Interviewer: The target is a HAD family phosphatase from Micrococcales: MTSTPDLSRLDDIDGPDLEELGGFTDDTAPNPVDFVVFDIGNVLIRWEPLLALEPVVGRERADAFLTEAAIDFHGRNLRADGGTPWSEIVAELTEHDAAVGEVGQAYVDHYADAIREPIDGTVAILRELHEAQVPLFAVTNFSAELFPIARELHDFLELFEEIIVSGEEGVTKPDPEMWEILEEVTRHIGGLEDAVFIDDSSANVMSAEQAGLDALLFTDPDTLRDELLLRGLPLAPIVRDCRR

The starting binder is this nanobody: EVQLVESGGGLVQPGGSLRLSCAASGRTTGIFSMAWYRQAPGKGRELVAGIRRSGRTDYADSVKGRFTISRDNAKNTLYLQMNSLRPEDTAVYYCVALVFERRSSGGGRTEPVDYWGQGTLVTVSS

In silico complex, binder last:
């Protein structure tokens, strides 16, 4: 029974039927790749700033700090990802409003709480690729001073051959220079055209594509697994229980 | 822990053809790429052709258009089809596999390791 077709409602169909609909010719399939480059934030590790702040300053102050345009939390966070010390950022916030500066300091002091949760499905993919001896790299927009906290919390970060941290390089995605750094780091293996890059930001995906990378917009681990399988990577296929 | 055994070498006249084979055994699922190298008497080893797991191939300029590398994954076998052979192609041909293996320190990182076959002699002479 169908009324008007709506492609957004294909999720109601049994998963095997959707896979059968995807039986395309080779000219629509992506090229196989030799190695994988991961983003970290919101691909492997959830970034949840509210969890660092709400228990300490309460929901209203946390929401104001994270969302008010005058504070510009995300712009300041990007500066930290580019190498600006958080102590400098907190000093700036304090100079304009001491109460806002206190919330900024609380964010830094409780930062571990913002990044405790791995995305288990993506971590499982990472471990499978590592067991199959696929070379693994990461490119992350992350503060150099705070990144050691992620390493302490998440042992799977040890699986990467190299992690390019924006705050250590002084360059952030989507700046094209980031892909030049990646190319140098991976030169012993191959060129950028031999990799797939995974990121949850469309701007970063577009920038990587312009540099010659095959790039995937991350939405969820099951979709990622399917896309990596299409690229010839040695992963177990998804077993979907859609008959219920 | 990959073992490689070459075969198919021999004596052939200039302009002739020969197909080399390399059977891989052991932990072959970890092979990242395979290649043919050759070593002529008194010379160093040089890359002839390579193929990655993805299927991407590379060739030395001196063999482009004459040699074709291919791989049969079901048989774990690498091939080198050599056509229009010349006396300067005379060499011992080696099969090589590149594997990324874990570091000796026991961390999660891997490092490249080359495995080499014993070689097969190709002689091109009238």
């Amino acid at each position: 029974m169908t009324s008007t077709p709506d492609l957004s409602r294909l999720d109601d169909i049994d998963g095997p039927d959707l896979e059968e609909l995807g039986g395309f010719t080779d000219d629509t399939a992506p090229n196989p790749v030799d190695f994988v480059v991961f983003d970290i934030g919101n691909v492997l590790i959830r970034w949840e700033p509210l969890l660092a702040l709400e228990p300490v300053v309460g929901r209203e102050r946390a929401d104001a700090f994270l969302t008010e345009a005058a504070i510009d939390f995300h712009g300041r966070n990007l500066r930290a990802d580019g190498g600006t010390p958080w102590s400098e950022i907190v000093a700036e916030l304090t100079e304009h409003d001491a109460a806002v500066g206190e919330v900024g300091q609380a964010y830094v002091d409780h930062y571990a709480d913002a990044i405790r949760e791995p995305i288990d499905g993506t971590v499982a993919i990472l471990r499978e690729l590592h067991e199959a001896q696929v070379p693994l790299f990461a490119v992350t927009n992350f503060s150099a001073e705070l990144f050691p906290i992620a390493r302490e919390l998440h042992d799977f970060l040890e699986l990467f051959e190299e992690i390019i941290v924006s705050g250590e390089e002084g360059v952030t995605k989507p700046d094209p220079e980031m892909w030049e750094i990646l190319e140098e780091v991976t030169r012993h293996i191959g060129g950028l055209e031999d990799a797939v890059f995974i990121d949850d930001s469309s701007a970063n995906v577009m920038s990587a594509e312009q540099a010659g990378l095959d790039a995937l917009l991350f939405t969820d681990p099951d979709t990622l697994r399917d896309e990596l399988l299409l690229r010839g990577l040695p992963l177990a296929p998804i077993v979907r229980d859609c008959r219920r | 822990e990959v073992q490689l055994v070459e075969s198919g070498g021999g004596l052939v006249q200039p302009g002739g053809s020969l197909r080399l084979s390399c059977a891989a055994s052991g932990r072959t699922t970890g092979i990242f790429s395979m290649a043919w190298y050759r070593q002529a008497p008194g010379k160093g080893r040089e890359l002839v052709a390579g193929i990655r797991r993805s299927g991407r191939t590379d060739y030395a300029d001196s063999v482009k258009g004459r040699f074709t590398i291919s791989r049969d994954n079901a048989k774990n076998t690498l091939y080198l089809q050599m056509n229009s052979l010349r006396p300067e192609d005379t060499a011992v041909y080696y099969c090589v596999a590149l594997v990324f293996e874990r570091r000796s320190s026991g961390g999660g990182r891997t490092e490249p390791v080359d495995y080499w076959g014993q070689g097969t002699l190709v002689t091109v002479s009238s």

Every structure and binding outcome here is a computed prediction rather than a measurement.

Suppose the binder takes T to S at position 29 and E to R at position 101, numbering straight along the chain. What happens to binding?

Designer: It is predicted to weaken. The binder's T29, in CDR1, only grazes target A132, and its E101, in CDR3, grazes target Q133. The variant has no reliable modelled placement, and such light contacts don't explain why.

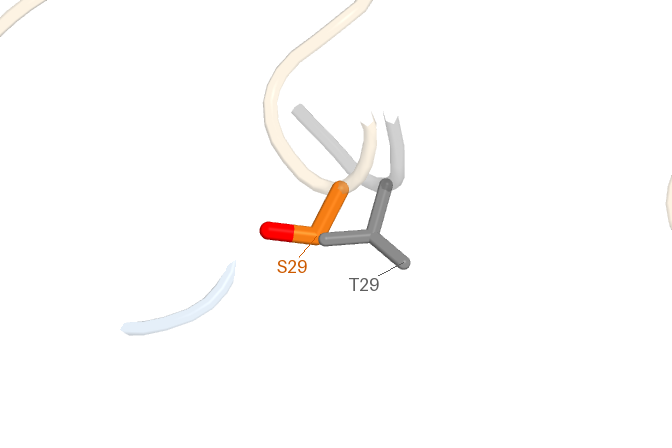
T to S at binder position 29, with the old side chain gray and the new one orange; target residues, blue in close-ups, are too distant to appear here. Each close-up shows one of several predicted models, with close polar atoms joined by dashes; the discussion ignores those that don't recur across predictions.

Interviewer: How does binding shift with F to K at position 32 and S to K at position 54?

Designer: The prediction shifts sharply downward. The binder's F32, in CDR1, rests against target D34, P135 and I189. Its S54, in CDR2, sits against target P32 and hydrogen-bonds to D34 through backbone and side chain. Long, charged lysines plausibly suit neither the largely nonpolar patch nor the snug polar site.

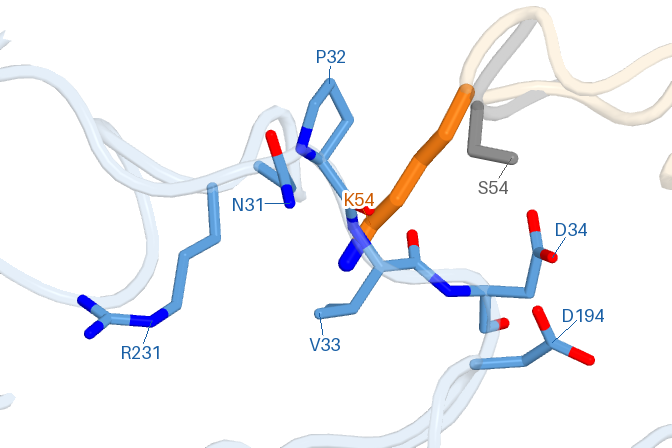
S to K at binder position 54, with target P32, V33 and D34.

Interviewer: With R to V at position 52, R to H at position 56 and R to Y at position 109, does the binder hold on more firmly?

Designer: No, far less firmly in the model. In the binder's CDR2, R52 forms salt bridges with target D34 and D194, and R56 with target E193 and D194. Its R109, in CDR3, only brushes target E161. Valine and a mostly neutral histidine probably leave that acidic cluster without partners.

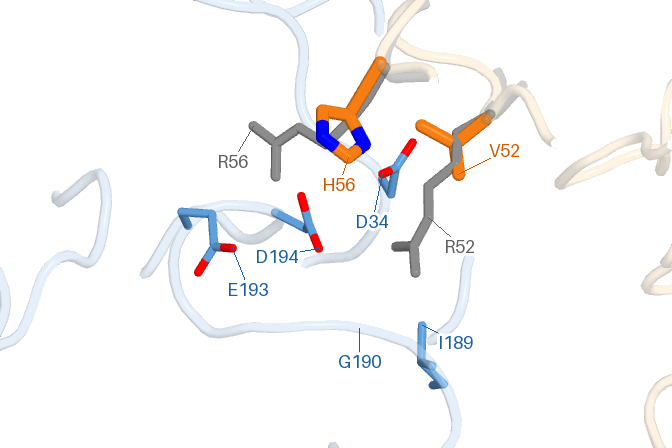
R to V at binder position 52 and R to H at 56, with target D34, E193 and D194.

Interviewer: Does the variant with R to H at position 56 and G to I at position 108 lose affinity?

Designer: Yes, a large loss is predicted, even with binder R52 intact. The binder's G108, in CDR3, hardly meets target E158, so I suspect the loss of R56's salt bridges, though replacing a flexible glycine could also disturb the loop.

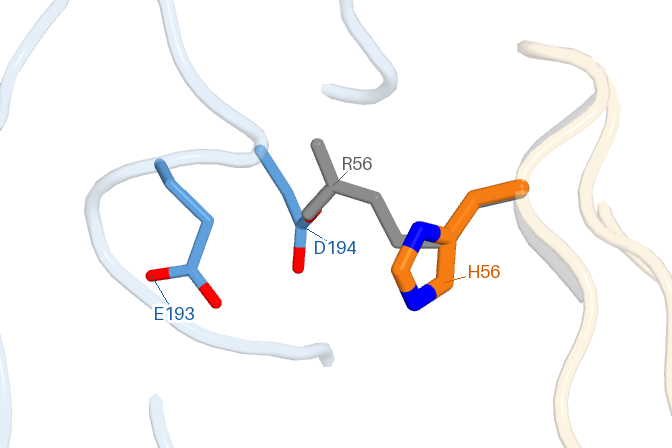
R to H at binder position 56, with target E193 and D194.

Interviewer: Is binding diminished with R to L at position 52 and F to Y at position 100?

Designer: Yes, predicted binding is greatly diminished. Leucine cannot replace binder R52's charge pairing with target D34 and D194. The binder's F100, in CDR3, lies against target I189, where an added hydroxyl may be unwelcome too.

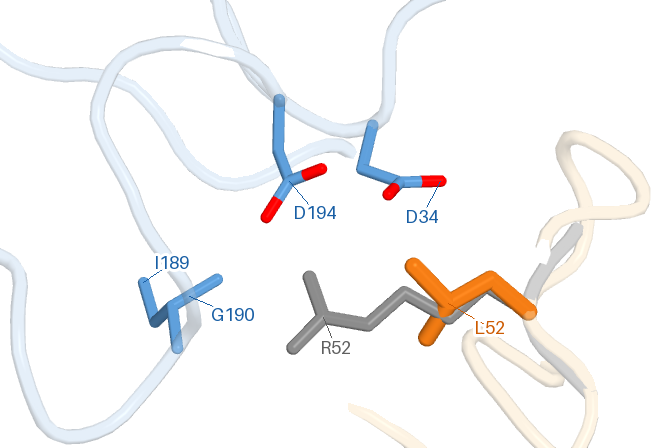
R to L at binder position 52, with target D34, I189 and D194.

Interviewer: Suppose the mutations are R to E at position 52 and R to Y at position 109. What follows?

Designer: Binding is expected to weaken greatly. Glutamate would bring a negative charge to where arginine pairs with target D34 and D194. Repulsion seems a likelier cause than losing binder R109's faint contact.

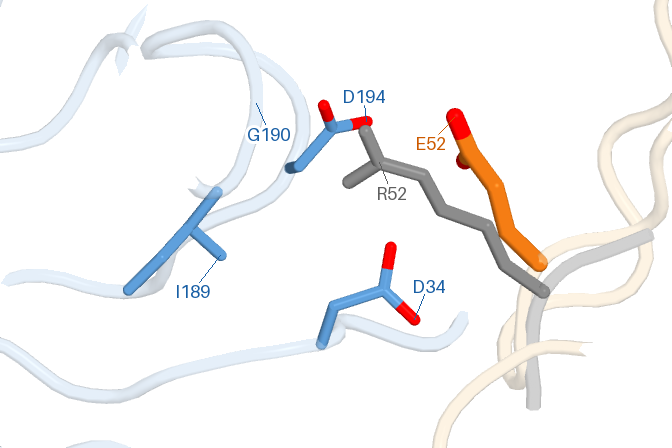
R to E at binder position 52, with target D34 and D194.

Interviewer: Which way does binding move with T to A at position 29, G to R at position 108 and R to G at position 109?

Designer: Downward, by the prediction. These binder positions only skim target A132, E158 and E161, respectively, so the contacts offer little explanation. Moving a glycine might alter the shape of CDR3.

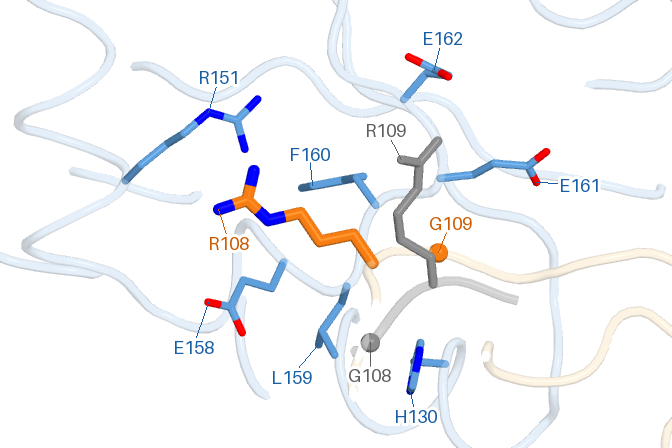
G to R at binder position 108 and R to G at 109, with target E158 and E161.

Interviewer: Is the grip firmer with G to Y at position 30, R to L at position 52 and R to Y at position 56?

Designer: No, the modelled grip is much weaker. The binder's G30, in CDR1, lightly touches target A132 and Q133, and tyrosine might crowd that spot. The simpler inference is that both CDR2 charges facing the target's acidic cluster are gone.

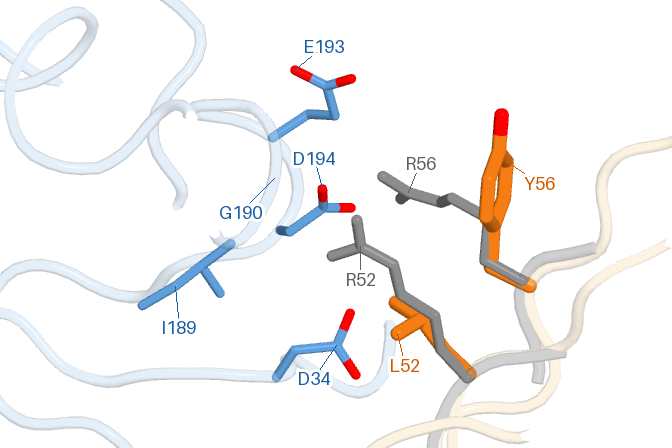
R to L at binder position 52 and R to Y at 56, with target D34, E193 and D194.

Interviewer: Is affinity lost with F to Y at position 100 and R to N at position 109?

Designer: Yes, predicted affinity falls. Target I189 may prefer phenylalanine's plain ring, or target E161 a positive neighbour. The variant gives no dependable structure, and the effects can't be separated.

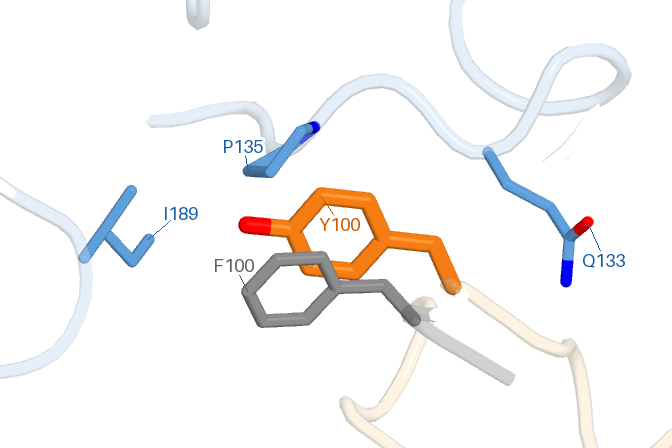
F to Y at binder position 100, with target Q133, P135 and I189.

Interviewer: Do F to N at position 32 and E to K at position 111 diminish binding?

Designer: Yes, severely, in the prediction. The binder's E111, in CDR3, has no lasting target contact. That points toward position 32, where a small polar asparagine probably covers target P135 and I189 poorly. The starting design remains the parent sequence.

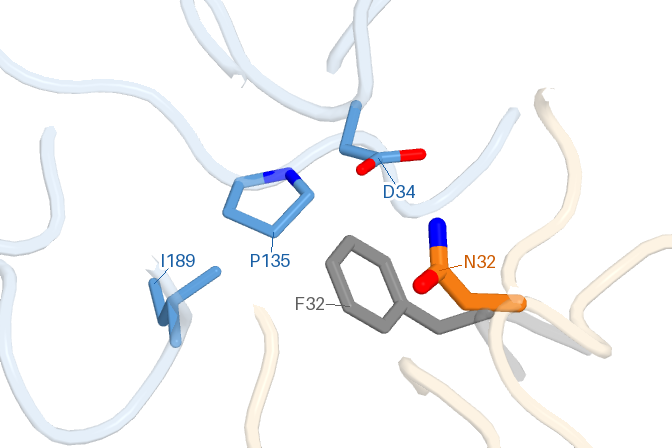
F to N at binder position 32, with target D34, P135 and I189.

Interviewer: Suppose it takes T to V at position 29 and R to K at position 56. What happens?

Designer: Binding is predicted to improve, and this becomes the parent sequence. The binder shifts, and its V29 settles against target A132, which threonine only grazed. Its K56 keeps the salt bridge to target D194 but loses E193. Trading threonine's hydroxyl for a methyl plausibly suits alanine, though neither mutation is tested alone.

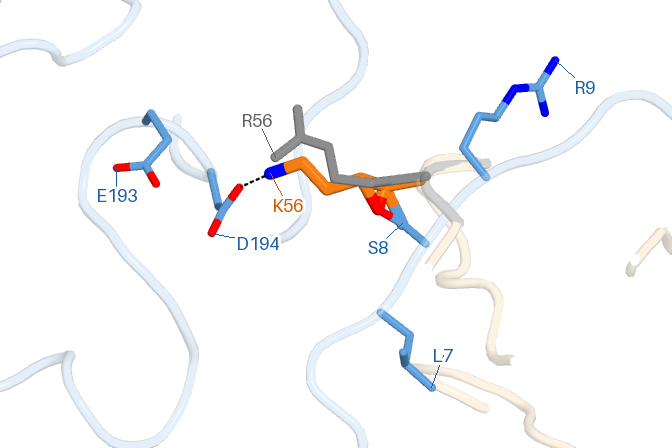
R to K at binder position 56, with target E193 and D194.

Interviewer: How does binding shift with K to R at position 56, R to Y at position 102 and G to L at position 107?

Designer: Downward, in the model. In the parent sequence, CDR3's R102 lies against target H130 and hydrogen-bonds to it and to the L159 backbone. With the binder repositioned, Y102 lies against target H130 and Q133 and bonds to the H130 and E131 backbones. Binder R56 regains target E193, and binder G108 and R109 gain contacts among target H130, E158 and F160. Position 107 loses only a faint touch on target E158, so the contacts don't explain the decline.

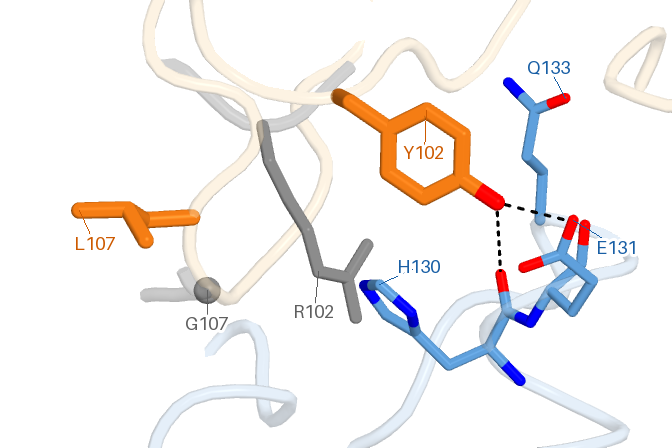
R to Y at binder position 102 and G to L at 107, with target H130, E131 and Q133.

Interviewer: Given V to L at position 29 and R to Y at position 102, does the binder hold more firmly?

Designer: No, it is predicted to hold far less firmly, with no convincing placement. Leucine may be too long for valine's spot against target A132, and binder R102's hydrogen bonds are given up as well.

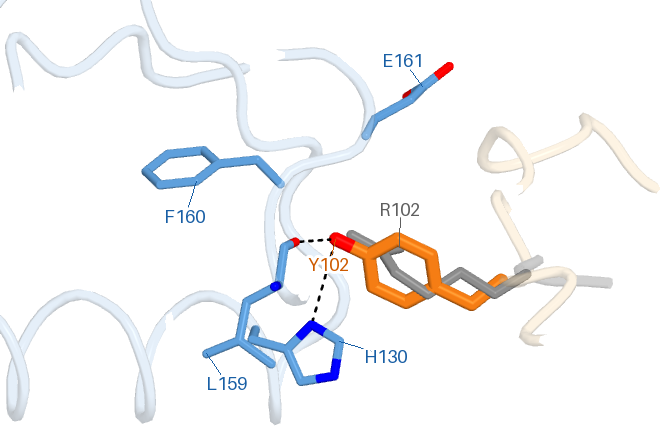
R to Y at binder position 102, with target H130 and L159.

Interviewer: Does affinity drop with V to L at position 29, F to L at position 32 and R to Y at position 102?

Designer: Yes, computed affinity falls far below that of the parent sequence. This is the previous variant plus a smaller, still nonpolar side chain at the position facing target P135 and I189. Since the other mutations already fare badly together, it says little about binder L32.

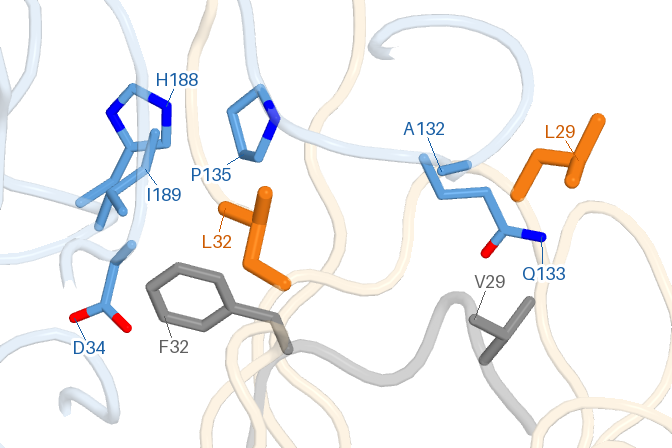
F to L at binder position 32 and V to L at 29, with target A132, P135 and I189.

Interviewer: Is binding diminished with D to E at position 58 and R to P at position 102?

Designer: No, it is predicted to stay about level, and the parent sequence is kept. The binder shifts, and its position 58, in CDR2, trades a glancing contact with target D6 for one with T4. Its P102 merely brushes target Q133, which suggests arginine's bonds to target H130 and L159 are dispensable.

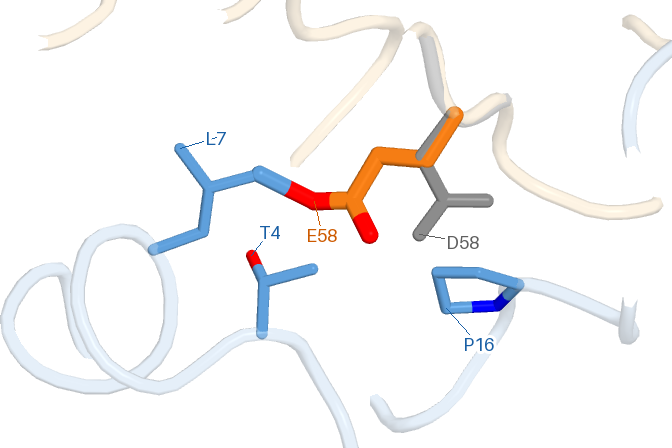
D to E at binder position 58, with target T4, L7 and P16.

Interviewer: Suppose the variant has F to L at position 32, K to R at position 56 and R to Y at position 102. What happens then?

Designer: Predicted binding improves greatly, making this the parent sequence. The binder repositions, and its L32 keeps target P135 and I189 while leaving D34. Its R56 pairs with target E193 as well as D194. Its Y102 nestles against target H130, Q133 and V134, hydrogen-bonds to the V134 and L136 backbones, and bonds to Q133 through its own backbone. Binder R52 gains packing against target D194 and a bond to the I189 backbone, and binder T110's backbone bonds to target H188.

The earlier variant with R56 and Y102 fares worse with F32 and L107, so leucine at 32, glycine at 107 or both may permit this fit.

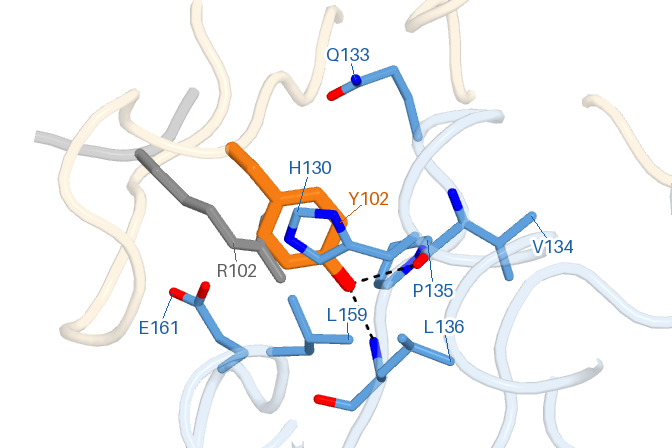
R to Y at binder position 102, with target H130, Q133, V134 and L136.

Interviewer: Which design is best overall?

Designer: That one, predicted to bind far better than the start. It carries T to V at position 29, F to L at position 32 and R to Y at position 102, with arginine restored at 56: EVQLVESGGGLVQPGGSLRLSCAASGRTVGILSMAWYRQAPGKGRELVAGIRRSGRTDYADSVKGRFTISRDNAKNTLYLQMNSLRPEDTAVYYCVALVFEYRSSGGGRTEPVDYWGQGTLVTVSS

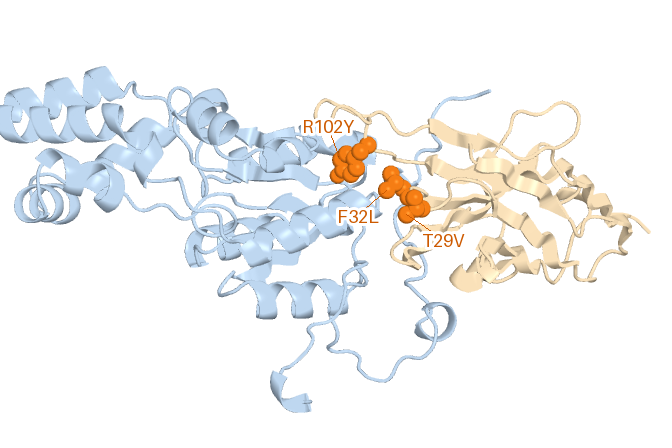
The final complex, with the target pale blue, the binder pale orange and the side chains that differ from the start as orange spheres.

Interviewer: What does this target want from a binder?

Designer: The predictions favor positive charge facing target D34, E193 and D194: arginine at binder position 52 and arginine or lysine at 56, with a small serine at 54 hydrogen-bonding to target D34. They favor nonpolar cover for target P135 and I189, from binder L32 and F100, and a compact valine at 29 against target A132. Tyrosine at binder position 102 suits the target stretch from H130 to L136, but appears in an improved variant only alongside V29, L32, R56 and G107.

They disfavor variants that remove or reverse the charges at binder positions 52 and 56, make 32 polar, or put leucine at 29 or tyrosine at 100. Because every variant combines mutations, each of these preferences is an inference.